The binder covers a mostly helical surface of a type II toxin-antitoxin system RelE/ParE family toxin from an unclassified Rhizobium, where charged and polar side chains lie beside hydrophobic ones. The binder is an antibody Fv. All structures and outcomes here reflect a model's prediction of the interface, and none is measured in a laboratory.

Target sequence: MKDGWTFSYSETALRGLASIYRYIAEQNPDAASRFIVDIDHKISALAHNKVRGAPRDWLHQGLRVFPYKERCIYFIAQHHQIRVIRVLHGRQNVTPDMFAPNAED

Starting design: VH: EVQLVESGGGLVQPGGSLKLSCAASGFTFSDVAIHWVRQASGKGLEWVGRITTKAFKYATAYAASMRGRLTISRDDSKNTAFLQMNSLKSDDTAMYYCVIGQEETPFQWGQGTLVTVSS VL: DIVMTQSPLSLSVTPGEPASISCRSSQSGLYKFLPMLLEWYLQKPGQSPQPLIYLASIRASGVPDRFSGSGSGTDFTLKIIRVEAEDAGTYYCMQFIHIPLTFGQGTRLEIK

Predicted starting complex, target first:
């Protein structure tokens, strides 16, 4: 591999992505597939280029955000890795509890 | 609690018609697409079709084997979806389920309504 | 259409012993990073299918932790650590990558 970073998805990010996928796919499966591939390629590019995004420490320590199209990609960048925490709609209200670890209340 | 209750099944002769209903409660019905899935006795599960939401202009899609014989519709004011079946054949005999997927949950199924096509 | 193939089609297990059911999709590109576009259901006699596992590995609400799901590439597995009498029924996998939604043929689990 080159000296770029790797990336991974939290379980919460995967649930959110699957939820968005299902919503789109119920109307247009090809569009849903394009969305998933597009998001994955974008996150891969963020990792490869070591993109830092904008800080969101008030939501969760170390959290960063990168806006992409009508979505916001929330992630933590550490140890040569991007860990995606959530992918949310850009107009969505966000709160700190949305970025808690994979514990259920 | 999410509930899906299918009704309108029964005995019908080949070539006949039947309209099934799926009454829903416990969630925002207008926010989800509605799928129909069937199961012949002792057999596997077969997707029949779906209707989207108002935001997607209630677009419909149907399994190829059923195309031209089905119409799926919905009435969001009554929280009800419908499956109109025409030109019924004996191999349409099955339990018919309505199925929905809410955000970040598995697909949820109704209890089914039995359609029997027999002379 | 994506073809889902289950094995075995029938399984007889002594209470307390493990059980394993596999599901294979006809498309290797079903998921690059989303192996989870797959659900598992249990259908008990006389009932509708009930969700067990969604997103390939997440237990549905109320499902005991003896159930687990995993998958890689085109191959997915449902495991039951210690089978109980209430686990009897037919298990189905389903993909929801695109319509038509397609199901495995089913695996009938009997308890001895």

Numbering runs sequentially along each chain. Binder residues are marked VH or VL, and unmarked residues belong to the target. Each step mutates the template, the best design so far, and is compared with it.

What happens with VL Glu39Arg, in CDR-L1?

Result: The design ranks far worse, and the template stays. VL Glu39 forms a salt bridge with target Arg22, so the mutation probably sets like charges against each other. The variant cannot be placed reliably on the target.

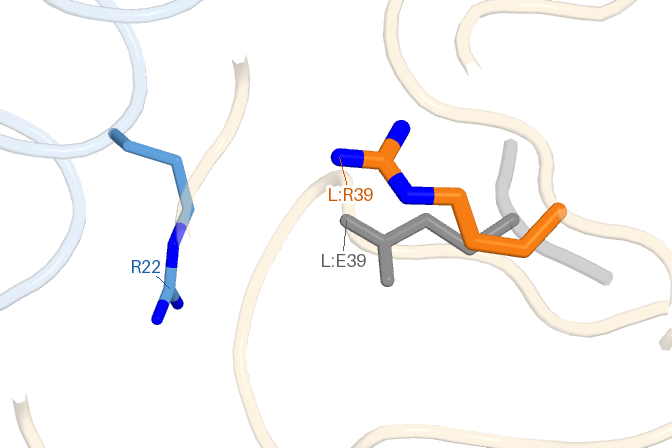
VL Glu39Arg is shown with target Arg22, the old side chain in gray, the new one in orange and the target residue in blue. Throughout, dashed lines are the polar contacts of just the one model drawn; the text goes by what most predictions agree on, which may be fewer bonds.

How does VL Phe33Met, in the same loop, fare?

Result: Predicted affinity decreases, so the mutation is dropped. The phenylalanine rests against target Tyr9, Ile36 and Asp40. Methionine is also hydrophobic, but its complex is too uncertain for contacts to explain the decline.

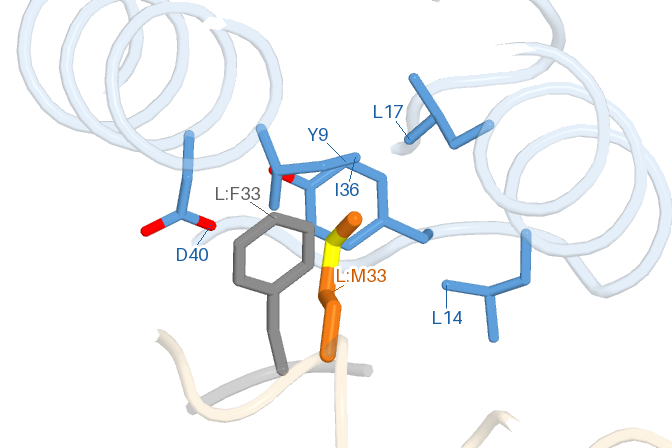
VL Phe33Met is shown with target Tyr9, Ile36 and Asp40.

What follows from pairing VH Glu103Pro in CDR-H3 with VL Ile58Leu in CDR-L2?

Result: The pair ranks better and enters the template. VH position 103 only grazes the target before and after, and VL position 58 still lies against Arg15. Elsewhere, VH His35 gains a hydrogen bond to Glu26, and VH Thr53 bonds to Gln27. Proline may stiffen its loop, but neither mutation can be credited alone.

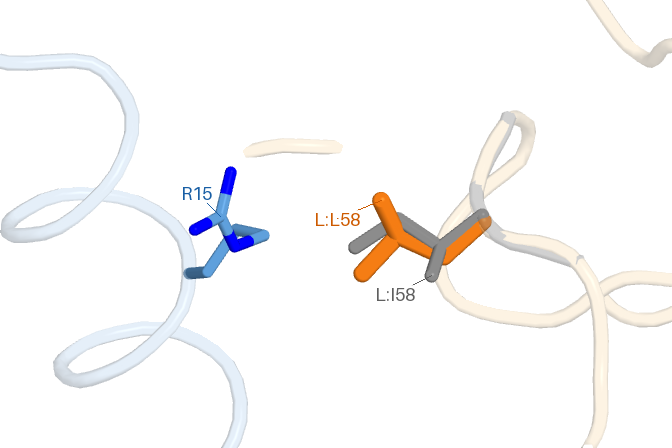
VL Ile58Leu appears beside target Arg15.

What does VH Phe56His do in CDR-H2?

Result: It is inferior by the score and is set aside. Phenylalanine contacts target Gln27 and Asn28, whereas histidine keeps only Gln27, hydrogen bonding to it. The bonds just gained by VH His35 and VH Thr53 disappear, which may outweigh the new one.

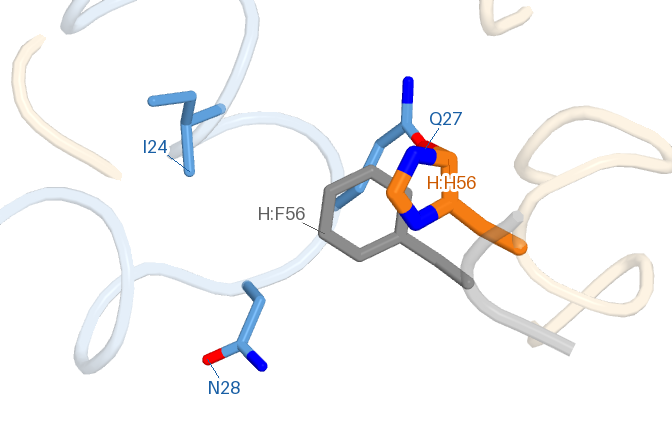
VH Phe56His is drawn with target Ile24, Gln27 and Asn28.

How do VH Arg50Lys, VH Thr105Asp and VL Leu55Phe work together?

Result: They are expected to reduce affinity and are not kept. In CDR-H2, the lysine retains a bond to the backbone of target Glu26 and adds a salt bridge. The aspartate preserves a backbone bond to Arg22, and the phenylalanine still covers Arg15 and Ala18. However, VH Thr52 and VH Thr53 let go of Gln27, a possible source of the decline.

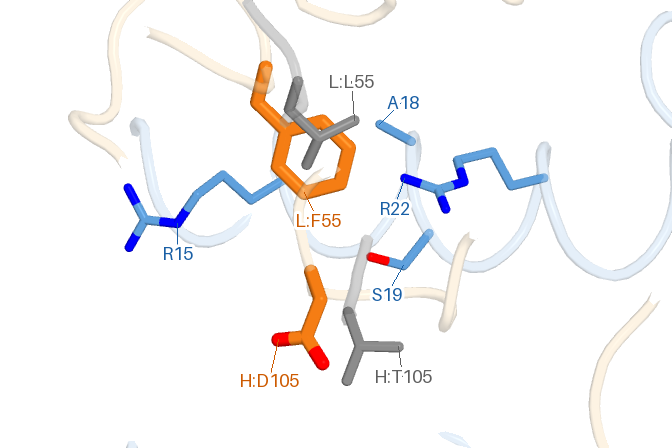
VL Leu55Phe and VH Thr105Asp appear with target Arg15, Ala18, Ser19 and Arg22.

What about VH Phe56Lys with VL Leu30Ser and VL Tyr31Leu?

Result: This step ranks far worse, leaving the template unchanged. The lysine forms a salt bridge with target Glu26, but the binder shifts, and VH Ala33 and VH His35 lose that residue. VL Tyr31 contacts Tyr21, Ser33, Ile36 and Val37, while the smaller leucine retains only Val37. VL position 30 stays peripheral.

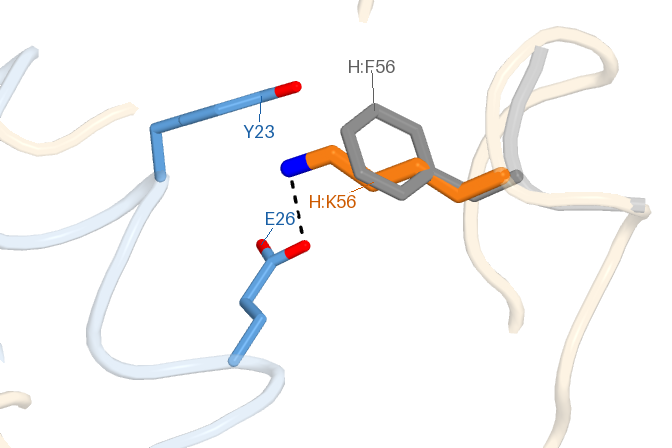
VH Phe56Lys is shown with target Tyr23 and Glu26.

What comes of combining VH Phe56His, VL Tyr31Leu and VL Ala60Glu?

Result: Predicted affinity increases, and all three are carried forward. In CDR-L2, the glutamate forms a salt bridge with target Arg15, where alanine has no lasting contact. The histidine lies against Tyr23, Glu26 and Gln27 and hydrogen bonds to Glu26, although other VH contacts to Glu26 are lost. The leucine again holds only Val37. Since the other two mutations appear in poorer designs, the salt bridge is a plausible contributor, but no variant isolates it.

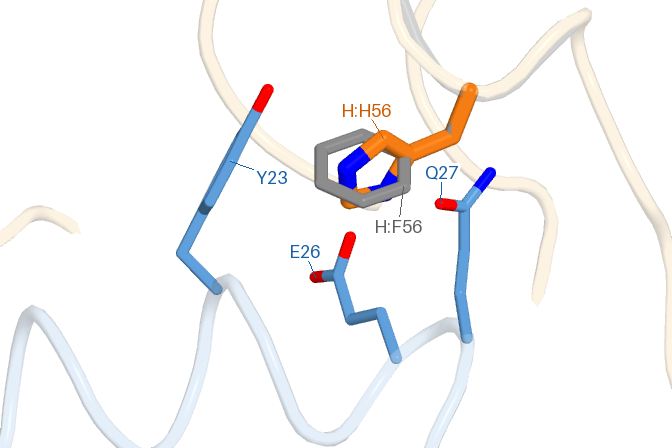
VH Phe56His is shown with target Tyr23, Glu26 and Gln27.

How does the design respond to VH Ala33Gln and VL Lys32Arg?

Result: It is far inferior by the score, and both are discarded. The CDR-H1 alanine only brushes target Glu26, and the lysine has no stable partner. With no dependable model of the new complex, the contacts leave this result unexplained.

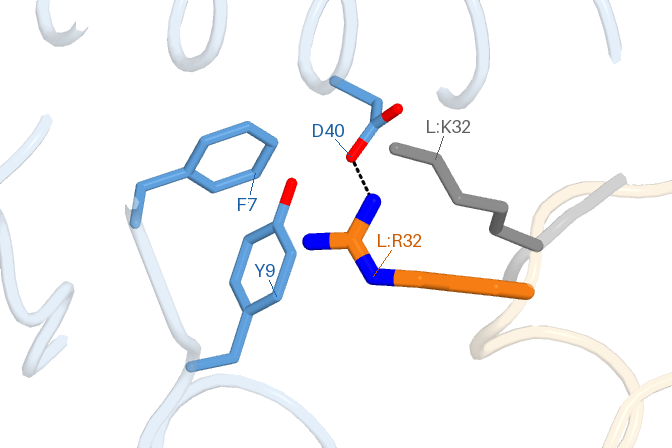
VL Lys32Arg appears with target Phe7, Tyr9 and Asp40.

What is the effect of VL Leu31Ile with VL Leu34Ile?

Result: Predicted affinity decreases sharply, so both leucines stay. They touch target Val37 and Tyr21 respectively, while neither isoleucine holds a contact. VH Glu104 and VL Glu60 also lose bonds to Arg15. Branching nearer the backbone may fit this version of CDR-L1 poorly at one or both positions.

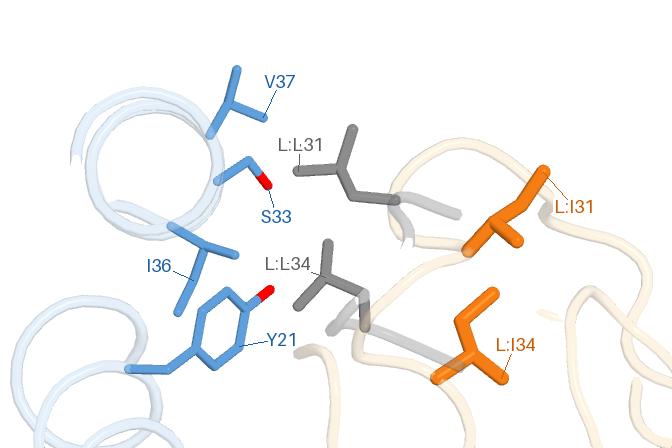
VL Leu31Ile and VL Leu34Ile are drawn with target Tyr21, Ser33, Ile36 and Val37.

How does the framework mutation VL Tyr54Ile fare?

Result: It ranks worse and is dropped. Tyrosine lies against target Arg15, which the shorter isoleucine hardly reaches, and CDR-L1 loses contacts with Leu14 and Tyr21. The ring may both cover the arginine and help seat the light chain.

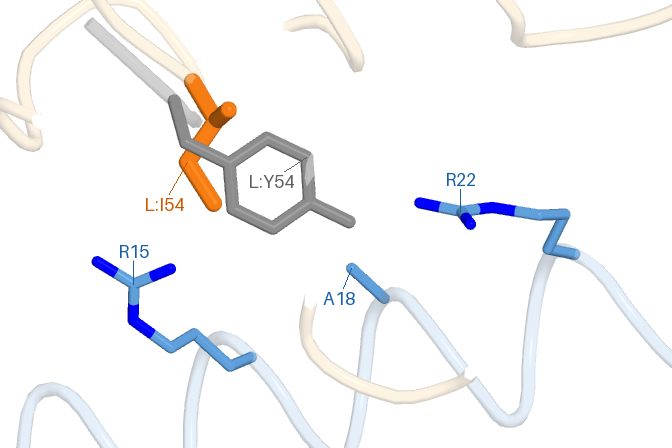
VL Tyr54Ile is shown with target Arg15, Ala18 and Arg22.

What do VH His56Lys, VH Gln102Glu and VH Glu104Trp do together?

Result: They are expected to reduce affinity greatly, and the template stands. In the template, VH His56 bonds to target Glu26, the VH Gln102 backbone bonds to Arg22, and VH Glu104 forms a salt bridge with Arg86. Tryptophan cannot supply that charge, but the variant's placement is uncertain and any of the mutations could be responsible.

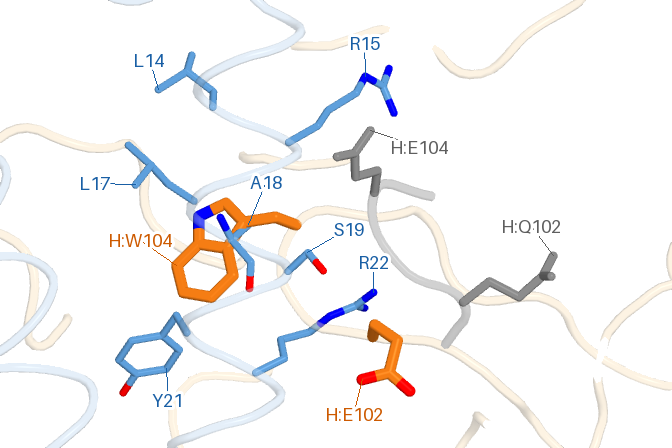
VH Glu104Trp and VH Gln102Glu appear with target residues including Arg15, Ser19 and Arg22.

What happens with VH Phe107Val, in CDR-H3?

Result: The variant ranks far worse and is not kept. The phenylalanine sits against target Arg22, and aromatic rings pair well with arginine's flat, charged end. Valine probably cannot replace that surface, though no reliable complex is available to show it.

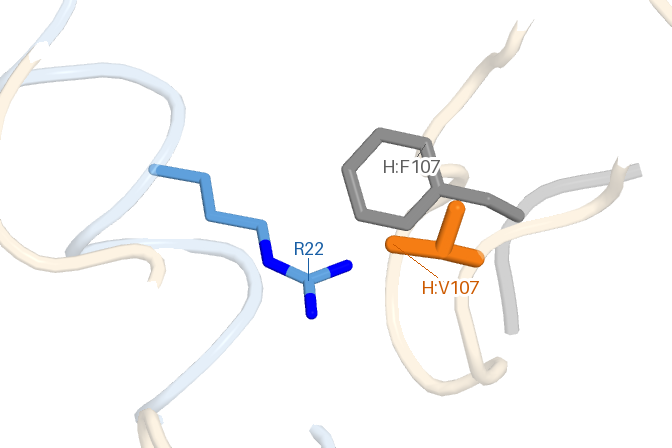
VH Phe107Val is drawn beside target Arg22.

And with VH Gly101Phe, in the same loop?

Result: Predicted affinity decreases steeply, so glycine remains. Glycine only skims target Arg22, while the ring presses on Ser19 and Arg22. The binder shifts, losing the VH His56 bond to Glu26 and the VH Glu104 backbone bond to Arg15. There seems to be little room for bulk here.

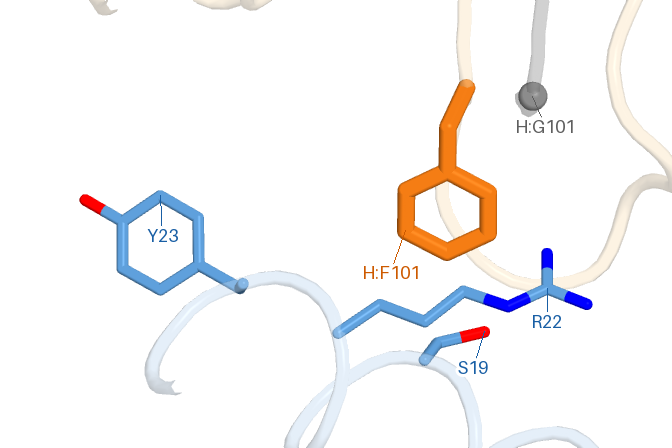
VH Gly101Phe is shown with target Ser19, Arg22 and Tyr23.

What does VL Phe33Asn do?

Result: It is superior by the score and joins the template. Asparagine gives up the ring's packing against target Leu14, Leu17 and Ile36, and only brushes Phe7, Tyr9 and Asp40. Meanwhile VL Leu31 gains Asp40, VL Leu34 trades Tyr21 for Tyr9, and VH Arg50 regains the Glu26 backbone. A small polar residue may let the loop resettle in a way methionine does not, although methionine is tested on a different template.

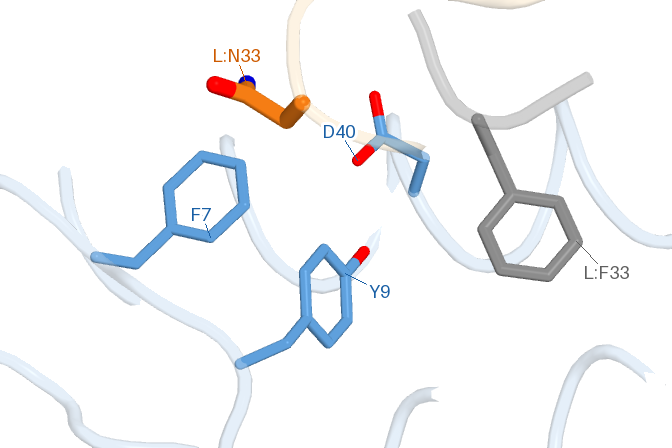
VL Phe33Asn appears with target Phe7, Tyr9 and Asp40.

How do VL Leu34Ile, VL Pro35Leu and VL Ile97Leu fare together?

Result: They are expected to enhance affinity and are all kept. VL position 34 moves from target Tyr9 to Ile36, Val37 and Asp40. Where proline meets only Leu14, VL Leu35 also reaches Leu17, Ala18 and Ile36. In CDR-L3, VL Leu97 keeps the backbone bond to Tyr21 and adds packing against it. Fuller burial of this hydrophobic patch is a likely reason, though the individual contributions are unknown.

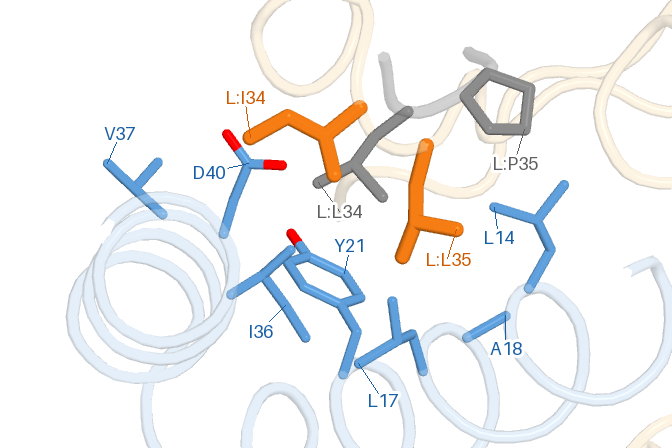
VL Leu34Ile and VL Pro35Leu are shown with target Leu14, Leu17, Ala18, Ile36, Val37 and Asp40.

What follows from VH Glu104Trp, VL Leu35Met and VL His98Phe?

Result: The step is far inferior by the score and is discarded. It removes the glutamate paired with target Arg86, the leucine on the hydrophobic patch and a histidine that grazes Pro29. The new contacts cannot be trusted. Tryptophan again accompanies a large decline, but is not tested alone.

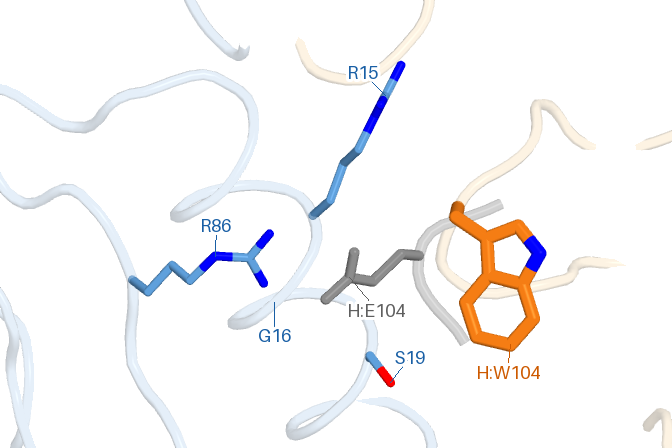
VH Glu104Trp is drawn with target Arg15, Gly16, Ser19 and Arg86.

What about VH Phe107Asp with VL Lys32Gly and VL Leu58Ile?

Result: The combination ranks worse, and the template holds. Aspartate replaces ring packing with a salt bridge to target Arg22, yet CDR-H3 loses backbone bonds to Arg22 and Arg15, which may cost more than the charge pair gains. VL position 32 stays marginal, and VL position 58 keeps Glu11 while exchanging Arg15 for Leu14.

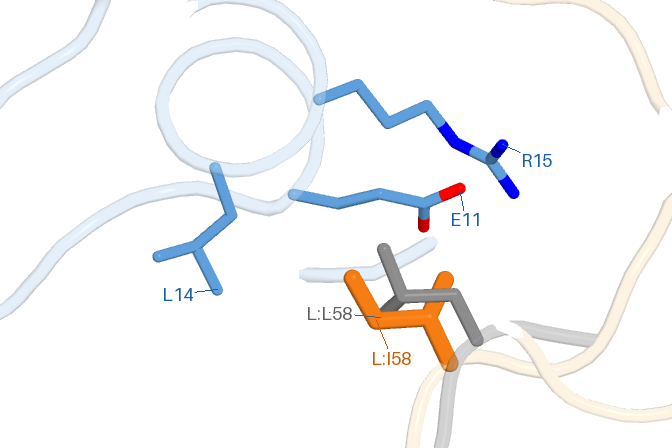
VL Leu58Ile appears with target Glu11, Leu14 and Arg15.

What comes of VH Phe107Tyr, VL Leu35Pro and VL Glu60Ala?

Result: Predicted affinity decreases greatly, and none is adopted. Tyrosine still lies against target Arg22, but proline reaches only Leu14, and alanine loses the salt bridge to Arg15. VL Tyr54 also loses its hydrogen bond to Arg22. The two reversions are plausible causes, though the added hydroxyl may contribute.

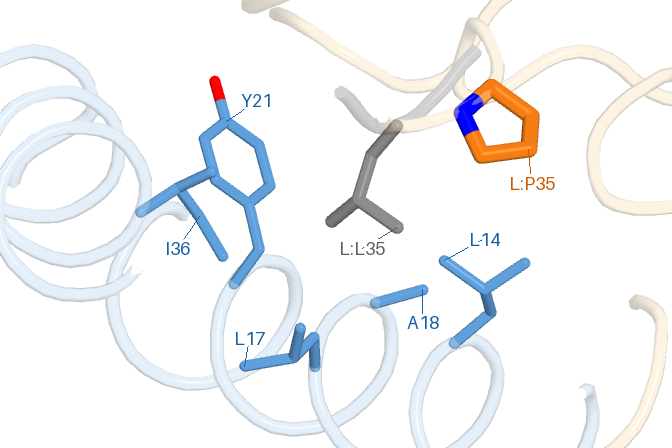
VL Leu35Pro is shown with target Leu14, Leu17, Ala18, Tyr21 and Ile36.

The best design is the template completed by VL Leu34Ile, VL Pro35Leu and VL Ile97Leu. It also carries VH Phe56His, VH Glu103Pro, VL Tyr31Leu, VL Phe33Asn, VL Ile58Leu and VL Ala60Glu. It ranks far better than the start, and its interface is predicted with confidence.

Final design: VH: EVQLVESGGGLVQPGGSLKLSCAASGFTFSDVAIHWVRQASGKGLEWVGRITTKAHKYATAYAASMRGRLTISRDDSKNTAFLQMNSLKSDDTAMYYCVIGQPETPFQWGQGTLVTVSS VL: DIVMTQSPLSLSVTPGEPASISCRSSQSGLLKNILMLLEWYLQKPGQSPQPLIYLASLRESGVPDRFSGSGSGTDFTLKIIRVEAEDAGTYYCMQFLHIPLTFGQGTRLEIK

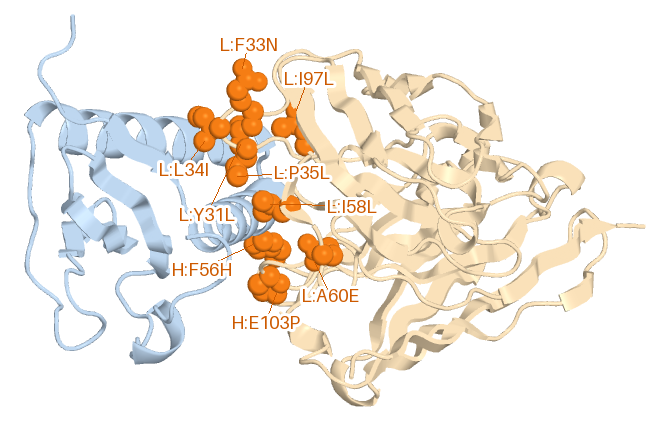
The whole final complex shows the target in pale blue and the binder in pale orange, with side chains that differ from the start as orange spheres.

The predictions favor a binder that closely surrounds target Arg22, with a ring at VH Phe107, packing from VL Phe96, and backbone bonds from VH Gly101, VH Gln102 and VH Thr105. Around Arg15, they favor aromatic VL Tyr54, acidic VL Glu60 and leucines at VL positions 55 and 58, while acidic VH Glu104 pairs with Arg86.

On the hydrophobic patch of Leu14, Leu17, Ala18, Tyr21, Ile36 and Val37, they favor aliphatic side chains at VL positions 31, 34, 35 and 97, with a polar asparagine at VL position 33. VH His56 supplies a ring and a hydrogen bond at Glu26, though it ranks worse when introduced alone. Many of these preferences rest on combined mutations.

The changes to avoid are arginine at VL position 39, bulk at VH position 101, and loss of the rings at VH position 107 or VL position 54. Tryptophan at VH position 104 is also suspect. An added salt bridge is no guarantee of higher predicted affinity when other contacts are lost along with it.